The target is a YchJ-like middle NTF2-like domain-containing protein from an unclassified Microbulbifer.

Target sequence: MIMGINFCPCGSGQLFVDCCKDYVIGGAYPLDAETLIRSRHTAELLGCSTYIQDTWCPETYPGKDKVNMNCTQWTDMKIIDVFGGDDDIIVHVQKKYIENNCEHYVDKNLLIIRVGGKLMFYYSLE

Starting minibinder sequence: LKERILRRIVEAAKAKRPGFSPEQALRDAVKLFPDLAEEIIKLFKEEFGEEYEEKAKEEIEIFLNQ

Co-folded model of the target and the binder:
Amino acid sequence: MIMGINFCPCGSGQLFVDCCKDYVIGGAYPLDAETLIRSRHTAELLGCSTYIQDTWCPETYPGKDKVNMNCTQWTDMKIIDVFGGDDDIIVHVQKKYIENNCEHYVDKNLLIIRVGGKLMFYYSLE
Amino acid sequence: LKERILRRIVEAAKAKRPGFSPEQALRDAVKLFPDLAEEIIKLFKEEFGEEYEEKAKEEIEIFLNQ
């Protein structure tokens, strides 16, 4: 499955190998909130559960059995805005999925917090 | 840590960010940080007005009775 994607599913317009590959499977860690969000979106679509856990704040990580990737087949993701400081950030994203031949758009506010020098996903608000 | 995130949520509501009406921010704060109930009441009253003391107490009651 990883080899079947030319453009990165994060919506950056770059090829996967030039965008999210280094993070999702290459061992690099994101240094900014946009990169974290894009790489996590890609990892969710590809089912890369280790990356999702490694980038999730331990205080809010629900456990491997409760993380359900690929349930919603997102077809697009856009970063609308970024709000906050260096250590606590809110990222507004809009995701799209198709259900019963209809497009559905979901807006989310994603909380990102720096723990031990690393930006980590904390929680998804409505 | 929690207090910092709580304050960020309040700042988003003060800045009128999409999805952060004072009422929605209050619901989010109570959902995420029910153990900070007294801080939530104080902060929302201080930042959004006297009516938020009772609104925050009501939201906390609703959350705890679920």

All structures and binding effects described here are inferred by computation, not observed in experiments.

We begin with R8→F in the binder's first helix, where the arginine lies against target F83, G84, D88 and I90 and forms a salt bridge with D88. The calculation strongly favors this design. The phenylalanine keeps those neighbors and also reaches target I89 and L111, while binder I9 meets L111 and binder R27 pairs with target E126. Covering this largely hydrophobic patch with a ring is probably worth more than the lost salt bridge. The design becomes the parent sequence, the one we build on and compare against.

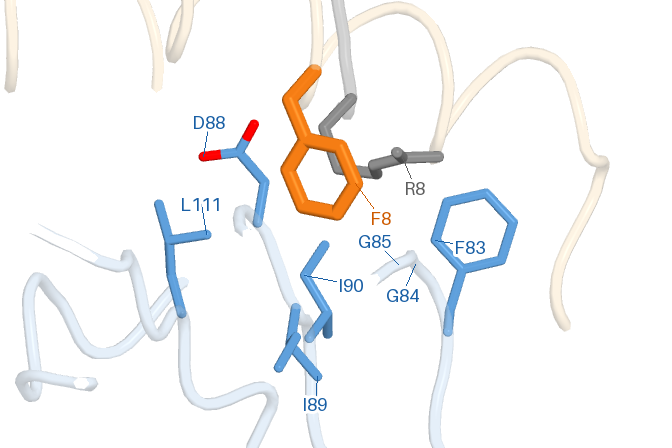
R8→F beside target F83, D88, I89, I90 and L111, with the old side chain in gray, the new one in orange and target residues in blue. Dashes in these pictures mark polar contacts in a single prediction; only those that persist from model to model count as bonds in the text.

One turn along the helix, we try A12→E, replacing an alanine that touches target F83. This is strongly disfavored by the calculation. The glutamate contacts F83 and I90 of the target, and binder R17 loses its salt bridge to target D81. A longer, charged side chain is likely a poor fit against these nonpolar residues.

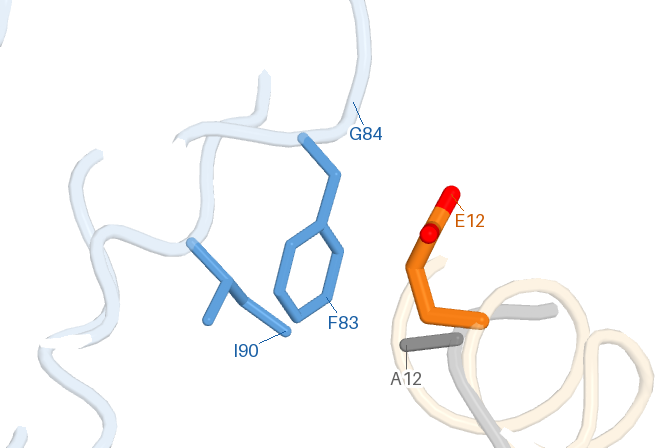
A12→E with target F83, G84 and I90.

The next design combines I5→Y and Q24→R. Binder I5 rests against target I113 and Y122, and Q24, in the second helix, touches target E126. The pair is heavily disfavored, and no reliable binding arrangement emerges. Tyrosine may be too large for the isoleucine's place, but we cannot tell which substitution is responsible.

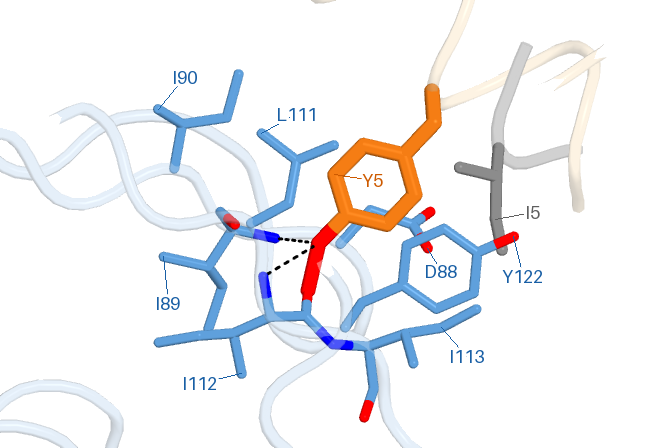
I5→Y with target residues including L111, I113 and Y122.

Now consider R4→Y, near the start of the first helix, where the arginine forms a salt bridge with target D88. The calculation strongly disfavors it and cannot place the binder with any certainty. Tyrosine has no positive charge to offer the aspartate, which suggests that this pairing helps anchor the helix.

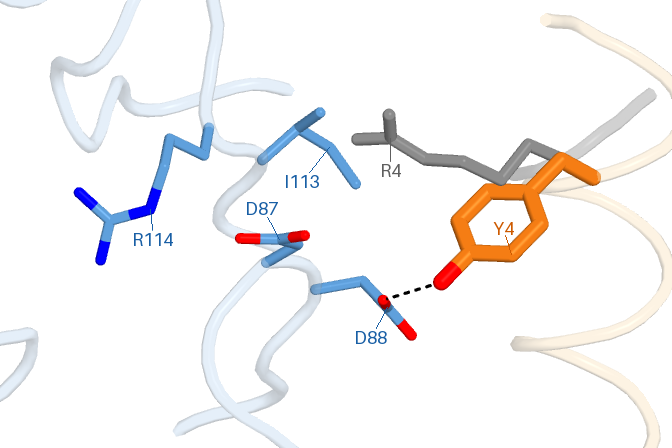
R4→Y near target D87, D88, I113 and R114.

With A12→D we return to the alanine beside target F83. The design is disfavored by a wide margin. Aspartate touches target I90 instead, binder R17 trades its salt bridge with target D81 for a hydrogen bond to target N109, and binder F20 leaves target L125. Though shorter than glutamate, aspartate still brings added bulk and a charge to a nonpolar surface, probably with the same cost.

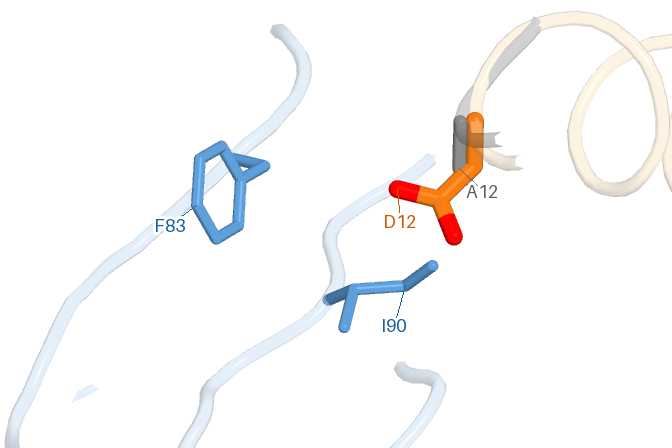
A12→D with target F83 and I90.

Next come R4→G and F33→H together, replacing the partner of target D88 and a loop residue that leans on target Y122. The calculation comes out strongly against this design. Glycine makes no lasting contact with the target, whereas histidine stays against Y122 and hydrogen bonds to it. Losing the D88 salt bridge and putting a flexible glycine in a helix are plausible causes, although the histidine may contribute too.

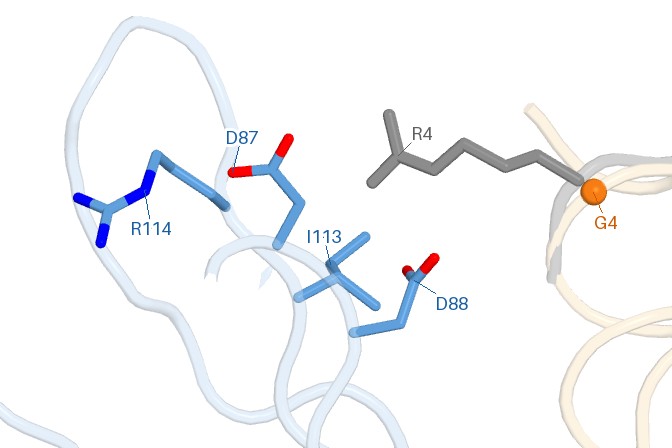
R4→G near target D87, D88, I113 and R114.

What about R4→H alone, again replacing the arginine that pairs with target D88? It is disfavored by the calculation. Histidine touches D88 and hydrogen bonds to it, but the salt bridge is gone. A short, mostly neutral side chain seems to be only a partial substitute for a long, positive one.

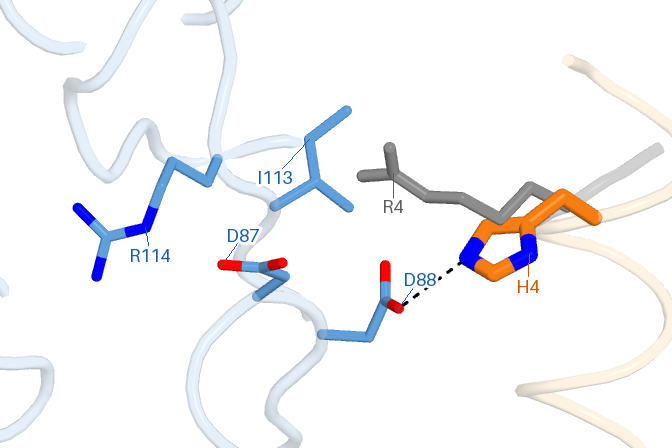
R4→H near target D87, D88, I113 and R114.

F33→A removes the binder ring that lies against target Y122. The calculation disfavors this design. Alanine has no steady hold on the target, and the effects spread: binder I9 leaves target L111, and binder R27 and D28 lose close contact with target E126. The ring probably both covers Y122 and helps seat the neighboring helix.

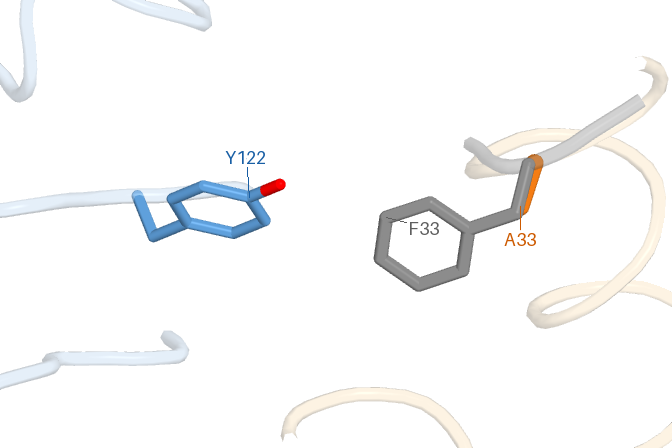
F33→A with target Y122.

We then pair A15→G with F33→L, where the binder's alanine touches target F83 and its phenylalanine touches target Y122. This combination is disfavored. Neither new residue keeps a stable target contact, and binder R27 loses its salt bridge to target E126. Leucine may be the wrong shape to reach Y122, and glycine may loosen the first helix, but their effects cannot be separated.

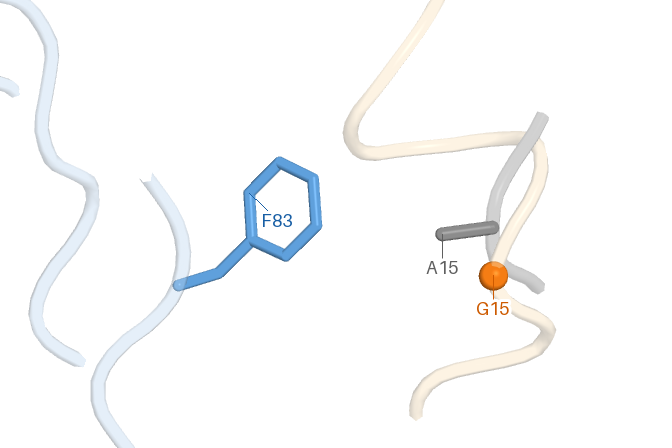
A15→G with target F83.

In the loop between the first two helices, we make P18→G and F20→Y. The proline has no persistent target contact, and the phenylalanine lies against target L125. The calculation favors this design. The backbone of G18 now hydrogen bonds to target N109, while Y20 keeps the contact with L125. Glycine has a backbone NH and a freedom of movement that proline lacks, which may let the loop settle against the target, though the gain belongs to the pair. Both substitutions enter the parent sequence.

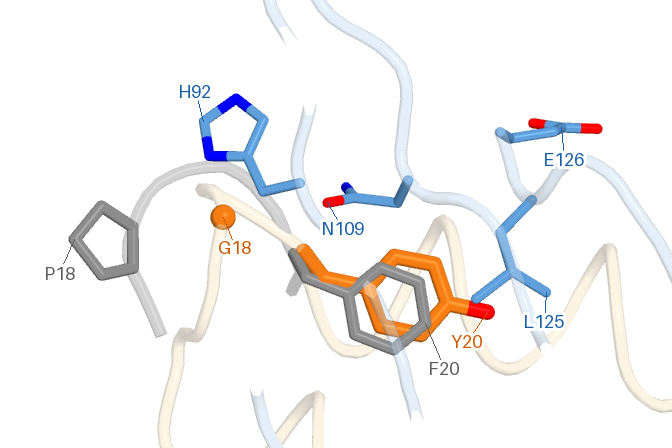
P18→G and F20→Y with target H92, N109, L125 and E126.

On this background, R4→L replaces the arginine that lies along target D88 and forms a salt bridge with it. The design is strongly disfavored, with no dependable model of the complex. Leucine suits a helix well, so the likelier problem is that it offers the aspartate neither a charge nor a hydrogen bond.

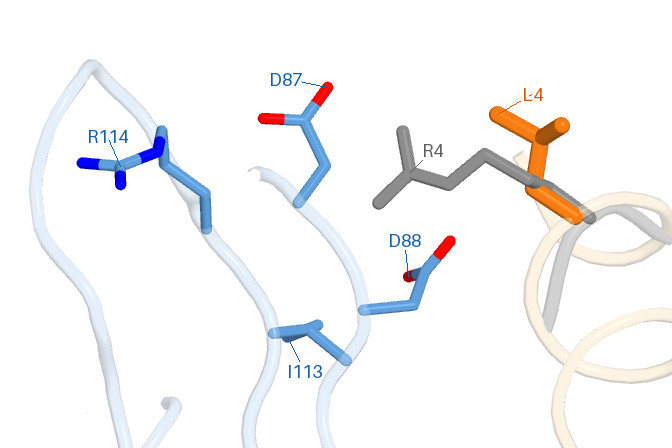
R4→L, laid onto the earlier design's pose, near target D87, D88, I113 and R114.

F8→Y adds a hydroxyl to the binder ring that contacts target F83, G84, D88, I89, I90 and L111. Small as the change is, the calculation strongly disfavors it. Of those neighbors, tyrosine keeps only D88 and I90, and binder I9 also leaves L111. The site seems to have little room for a polar group at the ring's tip.

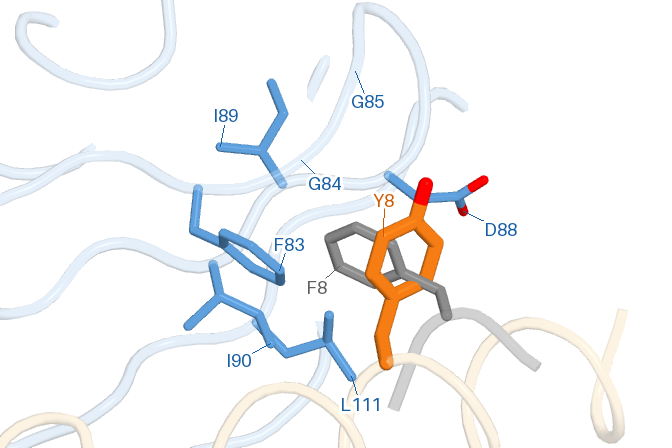
F8→Y with target residues including F83, D88, I89, I90 and L111.

Next is A12→S, at the alanine that touches target F83. This design is favored by the calculation and becomes the parent sequence. Serine only grazes target I90, and binder D28 gains a contact with target Y123. Meanwhile, binder F8 and A15 lose touch with target F83, and binder R17 loses its salt bridge to target D81. The contacts do not readily explain the gain, though serine is small and uncharged and so may avoid the costs of the acids. Those same losses accompanied glutamate, so they are unlikely to explain that result alone.

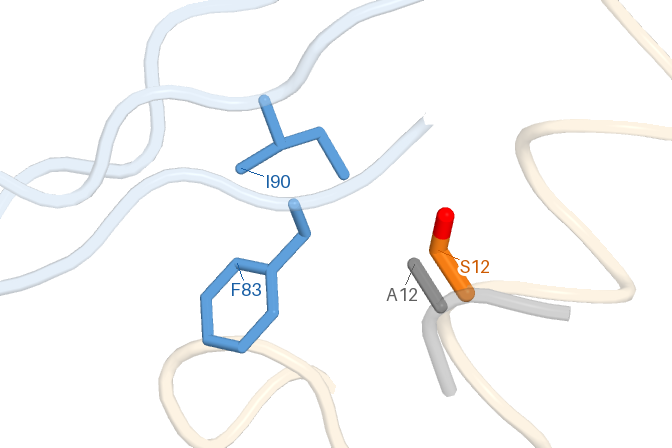
A12→S with target F83 and I90.

S12→M then puts a long, nonpolar side chain in place of the serine that brushes target I90. The calculation disfavors it by a large margin. Methionine reaches target F83, I90 and N109, and binder F8 and A15 regain F83, but the backbone hydrogen bond from binder G18 to N109 disappears. More contact is not necessarily better. Taken with the acids, this suggests that position 12 is limited by size, and methionine may crowd the loop away from the target.

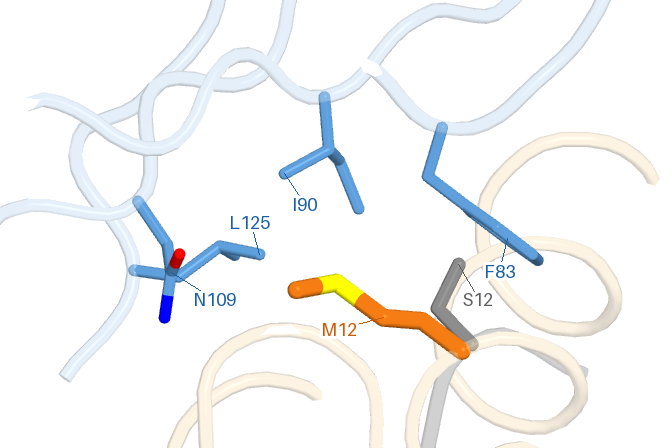
S12→M with target F83, I90, N109 and L125.

Back in that loop, Y20→H changes the ring resting on target L125. The substitution is disfavored. Histidine still touches L125, but binder Q24 loses its hydrogen bond to the backbone of target E126. A smaller, more polar ring probably covers the leucine less well and may shift the start of the second helix.

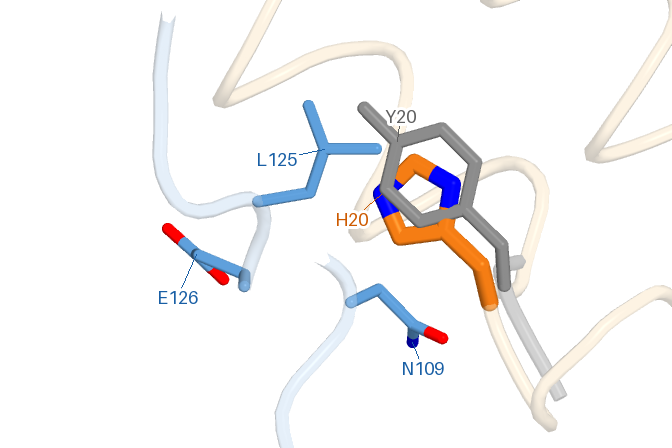
Y20→H with target N109, L125 and E126.

Y20→R replaces the same tyrosine beside target L125 with a flexible, positive side chain. The calculation disfavors this design as well. Arginine contacts target N109 and L125 and hydrogen bonds to the backbone of E126, while binder Q24 loses its own bond to that backbone and binder D28 leaves target Y123. The new interactions apparently do not make up for a broad aromatic face against the leucine.

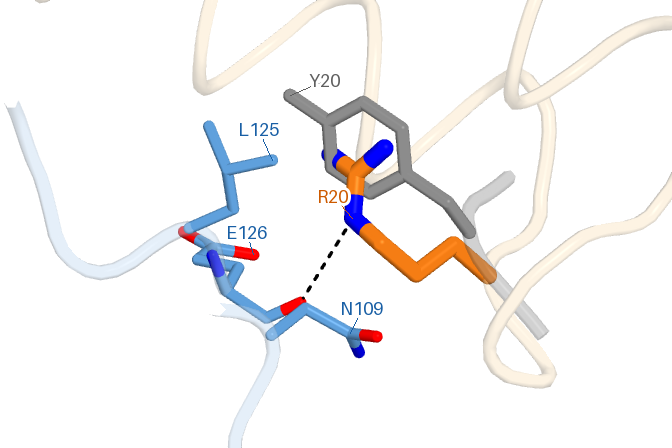
Y20→R with target N109, L125 and E126.

F8→K replaces the ring that, in this parent sequence, contacts target G84, D88, I89, I90 and L111. It is strongly disfavored by the calculation. Lysine keeps only D88 and I90 and forms no salt bridge with the aspartate. Binder I9 leaves target L111, and binder G18 loses its bond to target N109. Like the original arginine, lysine probably fills this hydrophobic site poorly.

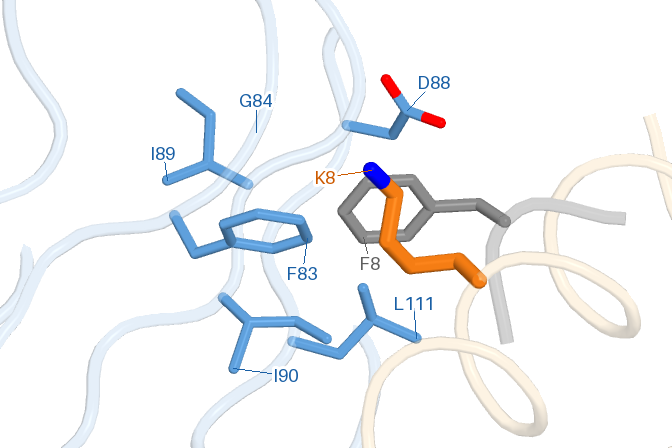
F8→K with target residues including G84, D88, I89, I90 and L111.

The best design overall carries R8→F, A12→S, P18→G and F20→Y. The calculation strongly favors it over the starting sequence and models its interface with confidence.

Final sequence: LKERILRFIVESAKAKRGGYSPEQALRDAVKLFPDLAEEIIKLFKEEFGEEYEEKAKEEIEIFLNQ

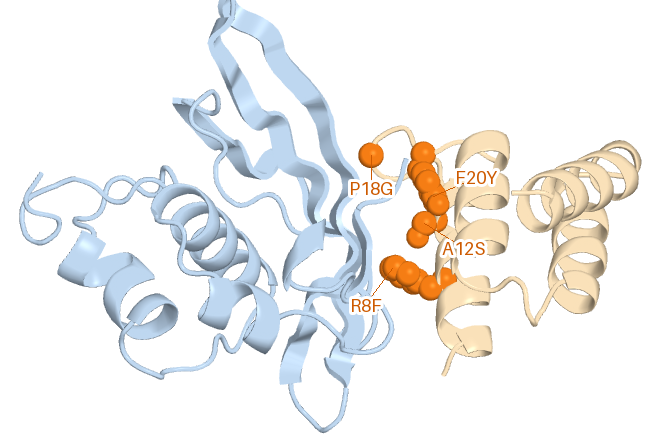
The whole final complex, with the target in pale blue, the binder in pale orange and the side chains that differ from the start as orange spheres.

So what does this target want from a binder? The predictions favor a first helix that lays hydrophobic side chains across the target's strands. Binder position 8 does best as phenylalanine, against target I89, I90 and L111, with binder I5 beside it on target I113 and Y122 and binder I9 on L111. At the edge of this patch, they favor arginine at binder position 4, paired with target D88. Position 12 should stay small and uncharged, with serine preferred to alanine.

Beyond that helix, the predictions favor glycine at binder position 18 together with tyrosine at 20, giving a backbone hydrogen bond to target N109 and a ring against target L125. They also favor keeping phenylalanine at 33 against target Y122. In the modelled second helix, binder Q24 and R27 make polar contacts with target E126, and binder D28 and L32 touch target Y123, although none of these is varied alone.

The predictions argue against losing the positive charge at binder position 4, adding a hydroxyl or a charge at 8, placing acidic or long side chains at 12, using histidine or arginine at 20, and trimming away the ring at 33.